# Mutations in a minibinder against protease synthase and sporulation negative regulatory protein pai 1

Target, pai 1 from Bacillota: MEKIEIKKMTVSDAELLQTISIETYRDTFGAYNSEELMRIYLDEAYEINKLMKELQNEQSEFYWAMVDGEIAGYLKLNVDQAQSEKMGDHFLEIERIYVRSAFKANGIGSTLMALAIQRAQEQQKEAIWLGVWEHNHPALRFYKKHGFSHHSEHIFYMGDDAQTDYIFVKKINGGEMNE

Starting binder: MPLTPADRRAVEELLARVRAGDPDTRPDMERLIQSFAGKYIPTQLAAAIYRAVRRGAPASFYRRVLEALLKN

The predicted pose of the binder on its target:
């Protein structure tokens, strides 16, 4: 495989981002027995004008990971008011970090994580945070490998089933305490 | 899985309110999705739909979801 190249997205990437986002959602959540409902959800979640607004938001950054001119994955980072939770000005959020199934085991995930850490350092952020579902065990292993740990959580109910979304945090060296 | 008669009525009643432009349908939509989770909607998809509703999805989204449920 050729080297991994990083390319920052612009608003002109909105349709491609929509396509790739829908693909990665379907891959992450597997088969559903309610295809029509899933399509309705995806049309809303990745509506093109919504994506264009996000791509134009200066407090958000989107990146492609490219291998041999092909998209291998993508990354969405947020700071300040663009963050999906009120974590404060000292944090950078990884909102989306995805690797396309055809490119797994090519180091794409680690490359995108290194980029997130670099961007946090360049912006003098003290920590990186992300949300992750309690049963997304591959993602949990990946984040723990990269120095993330449990910070807090959100619990909500679907029927009688409690759902827990973790907030995981990684401290960045720029936030070292004076001792 | 087919909707029970009671569940079908609940969907039809909420759909009628959504079509009429009732501005107070979000709490009822949230409760319907939560109660249908694992029964008519796979739990993970129900959670995703629920989050979209909480985040202010438009009435057209409510309508499409409710119409799809009635096809069962």
């Amino acid at each position: 495989m050729e080297k991994i190249e990083i390319k920052k997205m612009t608003v002109s990437d909105a349709e491609l981002l929509q396509t790739i986002s829908i693909e990665t959602y379907r891959d992450t959540f597997g088969a559903y027995n309610s295809e029509e409902l899933m399509r309705i959800y995806l049309d809303e979640a990745y509506e093109i004008n919504k994506l264009m607004k996000e791509l134009q938001n200066e407090q958000s950054e989107f990146y492609w990971a490219m291998v041999d001119g092909e998209i291998a994955g993508y990354l969405k980072l947020n700071v300040d008011q663009a963050q999906s939770e009120k974590m404060g000005d000292h944090f950078l959020e990884i909102e989306r970090i995805y690797v396309r199934s055809a490119f797994k085991a090519n180091g794409i995930g680690s490359t995108l994580m290194a980029l997130a850490i670099q961007r946090a350092q360049e912006q003098q952020k003290e920590a990186i945070w992300l949300g992750v579902w309690e049963h997304n065990h591959p993602a949990l292993r990946f984040y723990k490998k990269h120095g993330f740990s449990h910070h807090s959580e959100h619990i909500f109910y679907m029927g009688d089933d409690a759902q827990t979304d973790y907030i995981f945090v990684k401290k960045i060296n720029g936030g070292e305490m004076n001792e | 899985m087919p909707l029970t008669p009671a569940d079908r009525r609940a969907v039809e009643e909420l759909l009628a309110r959504v079509r009429a432009g009732d501005p107070d349908t979000r709490p009822d939509m949230e409760r319907l999705i939560q109660s249908f989770a694992g029964k008519y909607i796979p739990t993970q998809l129900a959670a995703a739909i629920y989050r979209a509703v909480r985040r202010g999805a438009p009435a057209s989204f409510y309508r499409r979801v409710l119409e799809a449920l009635l096809k069962n």

All structures and effects described here came from computation, not from experiment.

1. With L45I and A48I, both in helix 3, the binder ranked higher than the start. Ala48 had touched only the target's Tyr41, whereas Ile48 also reached Tyr25. Ile45 kept the target's Leu37 but gave up Met38 and Tyr41. The larger side chain at 48 probably filled hydrophobic space between the tyrosines, although neither mutation was tested alone. This design became the current lead.

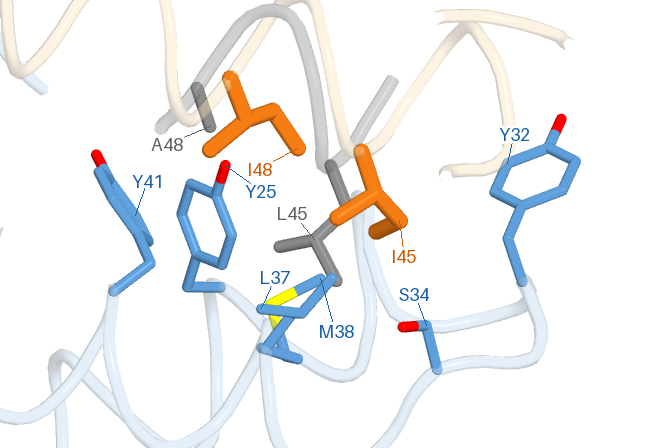
L45I and A48I near the target's Tyr25, Leu37, Met38 and Tyr41, with old side chains gray, new ones orange and target residues blue. Each close-up shows one of several predicted models, with close polar atoms joined by dashes; only those that persist from model to model count as bonds in the text.

2. Y50H, in helix 3, ranked far below the current lead. Tyr50 had rested against Phe156 and Met158 on a target strand, and with histidine no reliable complex was predicted. The smaller, more polar ring was probably a poor cover for this nonpolar patch.

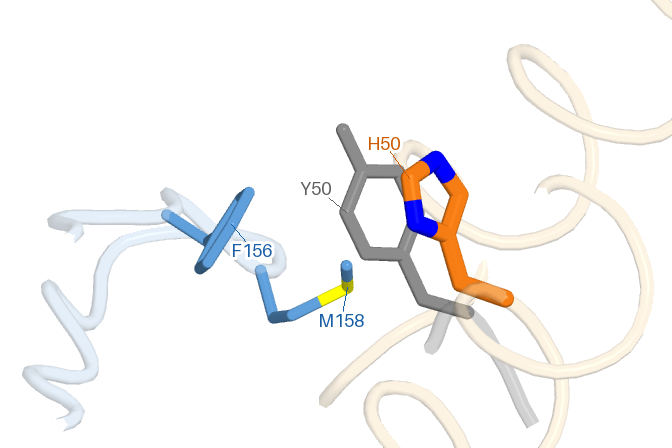
Y50H beside the target's Phe156 and Met158.

3. Q34E with I48P ranked worse. In helix 2, Gln34 had hydrogen-bonded to the backbone of the target's Tyr157 and lain against Met158. Glu34 retained only the backbone-to-backbone bond with Gly159, perhaps because a carboxylate lacks glutamine's hydrogen-bond donor. Pro48 kept the target's Tyr41 but lost Tyr25, and a mid-helix proline may also have strained the binder.

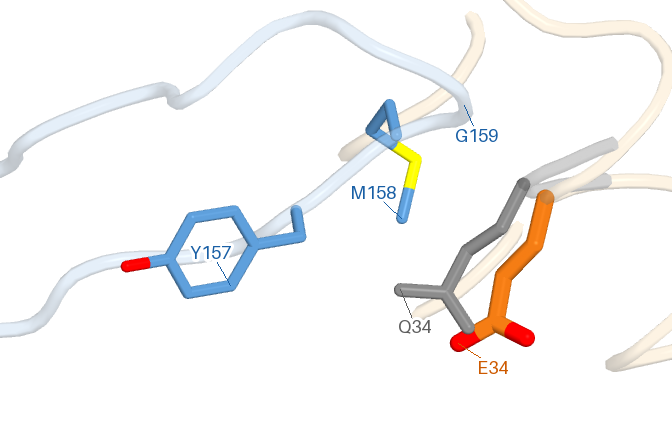
Q34E with the target's Tyr157, Met158 and Gly159.

4. The pair R51N and A68N also ranked lower. Arg51, in helix 3, had lain on the target's Phe156 and formed a salt bridge with Asp165, which the short, neutral Asn51 hardly reached. In helix 4, Asn68 hydrogen-bonded to the target's Glu36 and added Leu37 and Ile40. Losing the arginine may have outweighed those gains, though the two effects could not be separated.

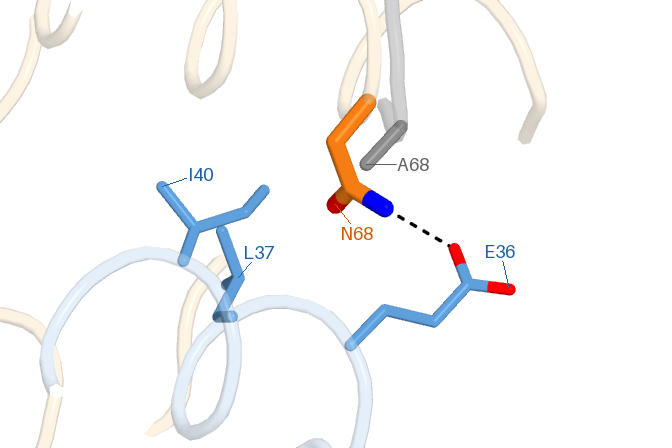
A68N next to the target's Glu36, Leu37 and Ile40.

5. Q44P left the ranking about level and was not kept. Gln44, near the start of helix 3, had only grazed the target's Phe29 and Trp133, while Pro44 settled against Phe29 and Tyr32. Proline is generally tolerated in a helix's first turn. Its new packing may have been offset as binder Ile45 lost Leu37 and Ala47 lost Phe156.

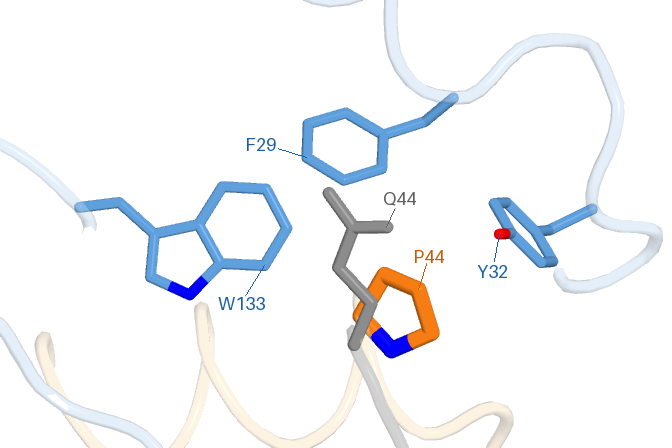
Q44P among the target's Phe29, Tyr32 and Trp133.

6. Combining A47N, Y50I and R54F in helix 3 ranked much worse. Asn47 stayed on the target's Met158 but traded Phe156 for Gln163. Ile50 touched the same residues as the tyrosine had, and Phe54 lay on His154 and Phe156, where Arg54 had made little contact. The contacts did not explain the drop, although losing the ring at 50 and putting a polar group beside Met158 were plausible causes.

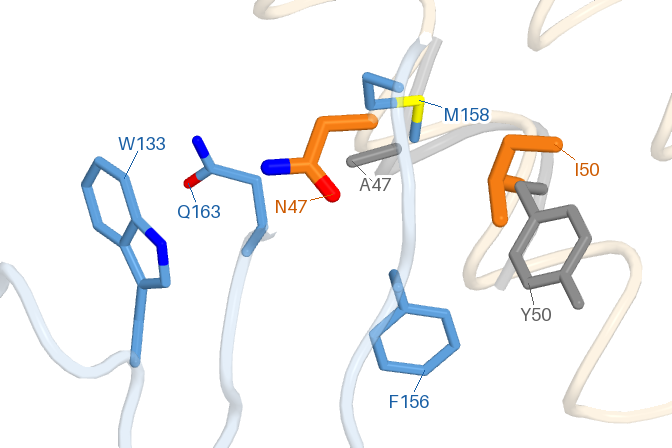
A47N and Y50I with the target's Trp133, Phe156, Met158 and Gln163.

7. On its own, A37L ranked far lower. Ala37, in the loop after helix 2, had sat against the target's Met158, and the leucine variant gave no dependable binding pose. The site probably had room for only a small side chain.

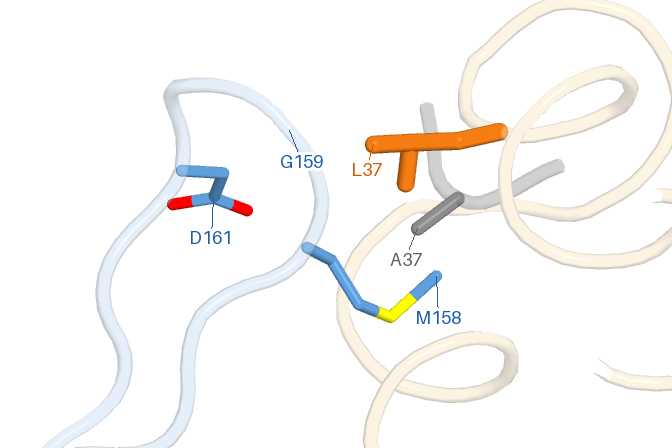
A37L near the target's Met158, Gly159 and Asp161.

8. A57L ranked better and became the current lead. From the loop before helix 4, Ala57 had scarcely reached the target's Glu44, but Leu57 covered both Glu44 and Ala45. Binder Ser60 also gained a hydrogen bond to Glu44, and Ile48 picked up Met38, while a few other contacts lapsed. Leucine's extra reach seemed to extend the interface along the target helix, where even glutamate offers nonpolar carbons to pack against.

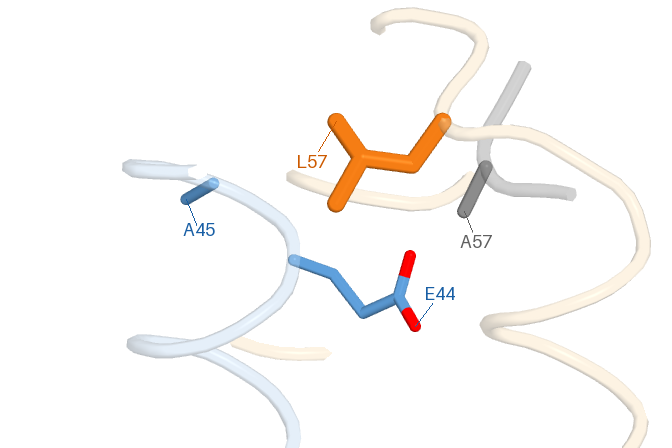
A57L against the target's Glu44 and Ala45.

9. Together, P2R, Q44P and F61L ranked higher, and all three were carried into the current lead. Position 2 had no consistent target contact before or after. Pro44 gave up glutamine's hydrogen bond to the target's Tyr32 but lay against that ring and Phe29. In helix 4, Leu61 kept the target's Glu44 and lost Phe61's contacts with Ile40 and Tyr41. Meanwhile binder Ile48 reached Phe29 and Val65 regained Leu37, suggesting that the smaller residue at 61 may have let the helices reseat. No single mutation could be credited, and Q44P alone had been neutral in step 5.

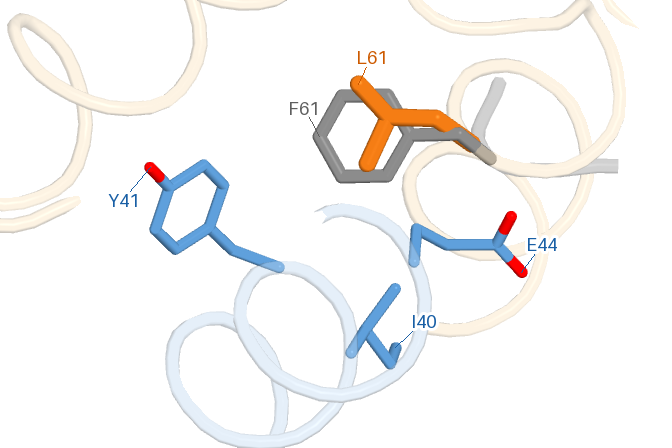
F61L with the target's Ile40, Tyr41 and Glu44.

10. L57I plus A68L ranked below the current lead. Ile57 met the target's Glu44 and Ala45 just as leucine had, and Leu68 added Leu37 and Ile40 to alanine's contact with Glu36. However, binder Ile41 lost Leu37, Ile45 lost Glu35 and Ile48 lost Met38. Bulk at 68 or the changed branching at 57 may have shifted the binder.

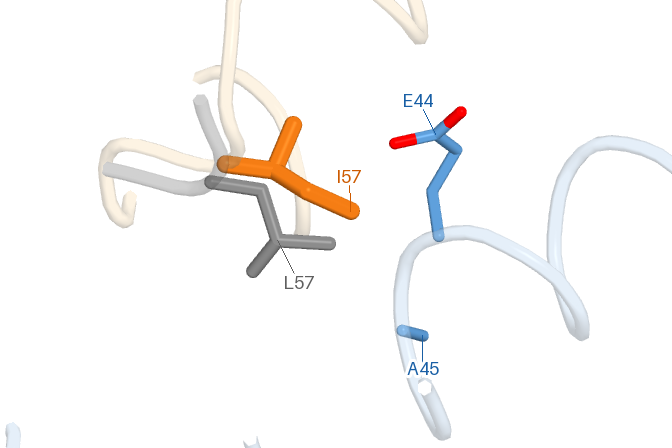
L57I beside the target's Glu44 and Ala45.

11. The helix 3 mutations I45L, A46I and I48L ranked far worse. Leu45 kept the target's Leu37 and exchanged Tyr32 and Glu35 for Met38. Ile46 pressed on Met158, which alanine had only brushed, and Leu48 held Tyr25 and Tyr41 but lost Phe29 and Met38. The hydrogen bonds from binder Gln34 to Tyr157 and from Ser60 to Glu44 also disappeared. Side-chain shape appeared to matter beyond hydrophobicity, though crowding at 46 could also have been responsible.

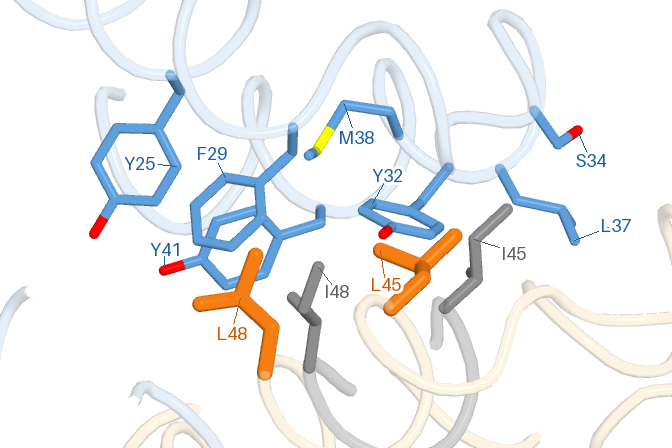
I48L and I45L among the target's Tyr25, Phe29, Tyr32, Leu37, Met38 and Tyr41.

12. A lower rank followed Q34R, T43I and A68E. Arg34 preserved glutamine's hydrogen bonds to the target backbone but no longer packed against Tyr157. Ile43, at the start of helix 3, added the target's Asp161 to threonine's contact with Met158. Glu68 reached Leu37 and Ile40 but brought its negative charge close to the target's Glu36, a likely source of repulsion. As in steps 4 and 10, a larger residue at 68 came with a worse rank, each time alongside other mutations.

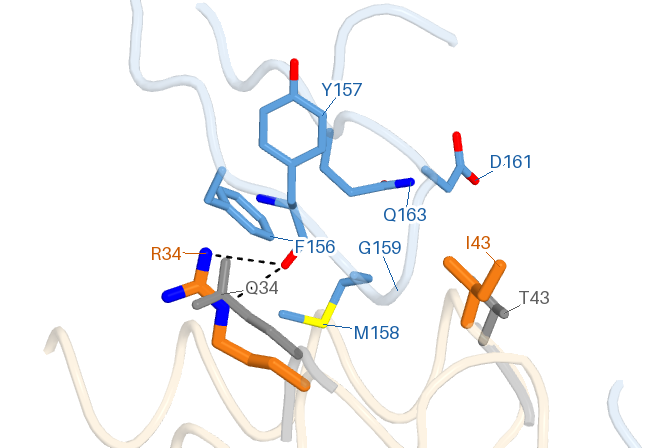
Q34R and T43I with the target's Phe156, Tyr157, Met158, Gly159 and Asp161.

13. Y50I with V65F ranked much lower. Tyr50 had covered the target's Phe156 and Met158, and Val65, in helix 4, had touched Leu37. The variant could not be placed on the target with confidence. Removing the tyrosine again was a likely cause, and the large Phe65 may also have crowded Leu37.

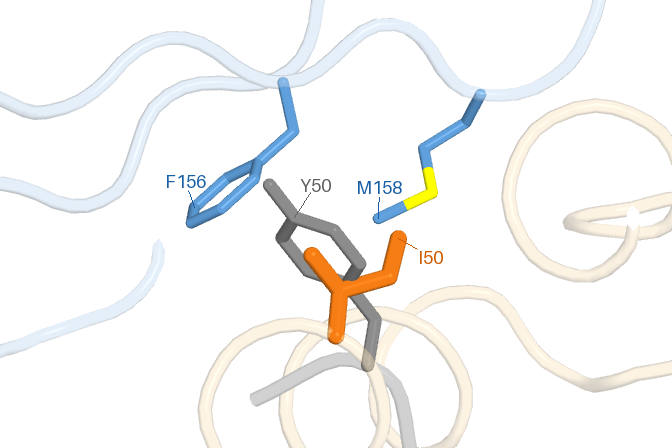
Y50I next to the target's Phe156 and Met158.

14. With P42D, P44N and A47V, the design ranked far behind the current lead. Pro42, in the loop before helix 3, had rested on the target's Tyr32, and Pro44 on Phe29 and Tyr32. Their polar replacements made only glancing contacts. Val47 spread from the target's Met158 to Trp133, Phe156 and Gln163, which either failed to compensate or added crowding. The prolines had probably supplied both rigidity and a nonpolar face for the aromatic loop.

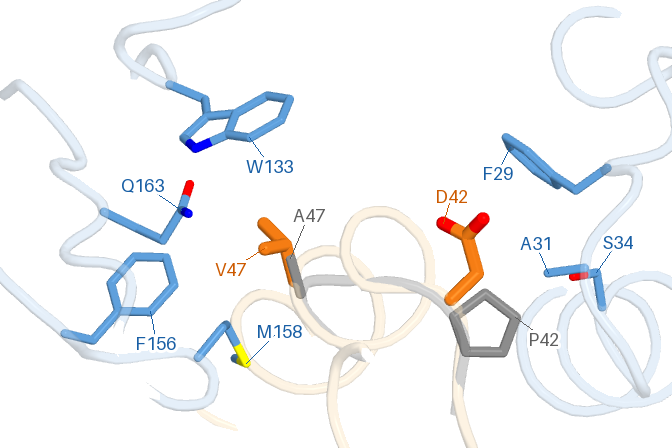
A47V and P42D with the target's Phe29, Ser34, Trp133, Phe156, Met158 and Gln163.

15. The single mutation Y50M ranked far worse. Met50 still touched the target's Phe156 and Met158, but binder Gln34 lost both its hydrogen bond to Tyr157 and its contact with Met158. Since histidine and isoleucine variants had also fared badly, the site seemed to need tyrosine's broad ring, perhaps partly to hold nearby contacts in place.

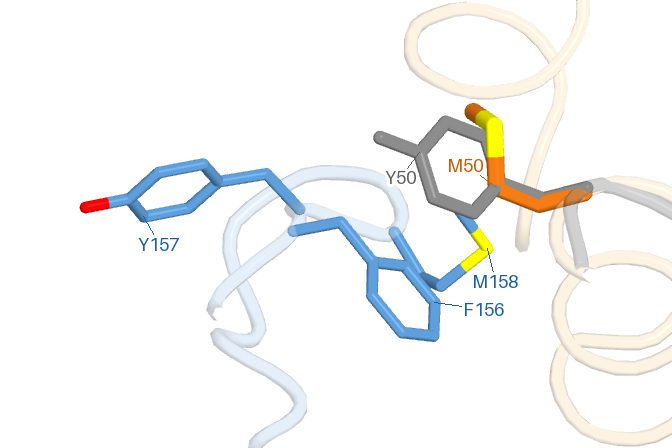
Y50M near the target's Phe156, Tyr157 and Met158.

16. I48V and R64W together ranked far lower. Ile48 had nestled among the target's Tyr25, Phe29, Met38 and Tyr41, while Arg64, in helix 4, had lain on Ile40 and formed salt bridges with Asp43 and Glu44. No trustworthy pose emerged for the variant. Valine may have underfilled the hydrophobic site, and tryptophan could not replace the charge pairing.

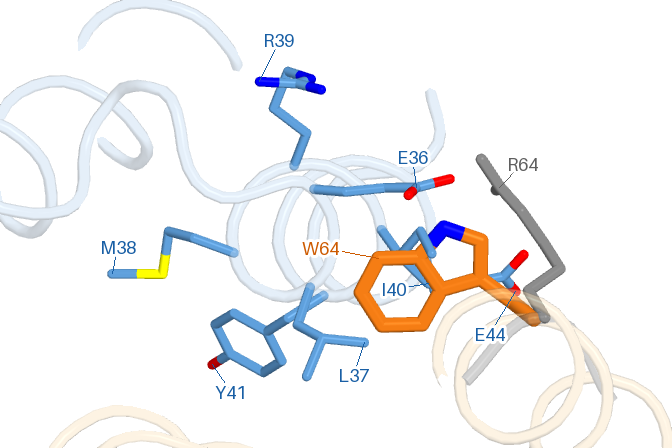
R64W, laid onto the earlier design's pose, with the target's Glu36, Leu37, Ile40, Tyr41 and Glu44.

The best design was the one from step 9, carrying P2R, Q44P, L45I, A48I, A57L and F61L. It ranked far better than the start, and its interface was predicted with confidence.

Final binder: MRLTPADRRAVEELLARVRAGDPDTRPDMERLIQSFAGKYIPTPIAAIIYRAVRRGLPASLYRRVLEALLKN

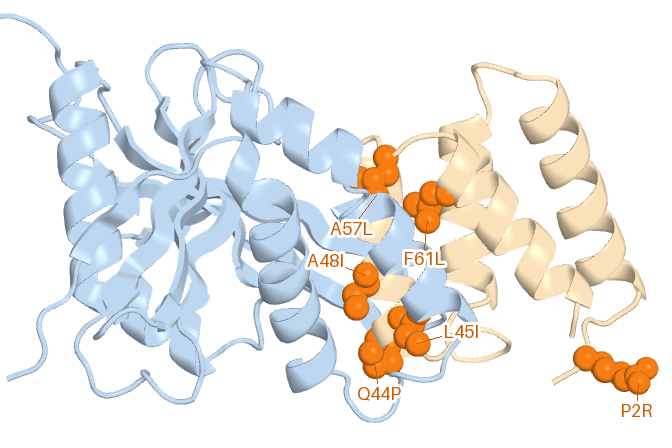
The whole final complex, with the target pale blue, the binder pale orange and side chains that differ from the start as orange spheres.

On the target's strands, the predictions favored binder Tyr50 over Phe156 and Met158, with a small Ala37 beside Met158. These were the clearest preferences, because single mutations at either position ranked far worse. The best design also kept Gln34 bonded to the target backbone, and Arg51 and Arg54 paired with Asp165.

On the target's helices and aromatic loop, the predictions favored closely fitted nonpolar side chains: Ile48 among Tyr25, Phe29, Met38 and Tyr41, Ile45 on Leu37 and Tyr32, prolines at 42 and 44 against Tyr32, and Leu57 over Glu44 and Ala45. Binder Arg64 complemented the acidic Asp43 and Glu44. Of these, only Leu57 was shown to help on its own.

The predictions argued against replacing Tyr50 or enlarging Ala37. More tentatively, they disfavored changing Ile48, enlarging Ala47 or Ala68, removing the arginines that faced acidic residues, and placing negative charge near the target's Glu36. Extra contacts alone were no assurance of a higher rank.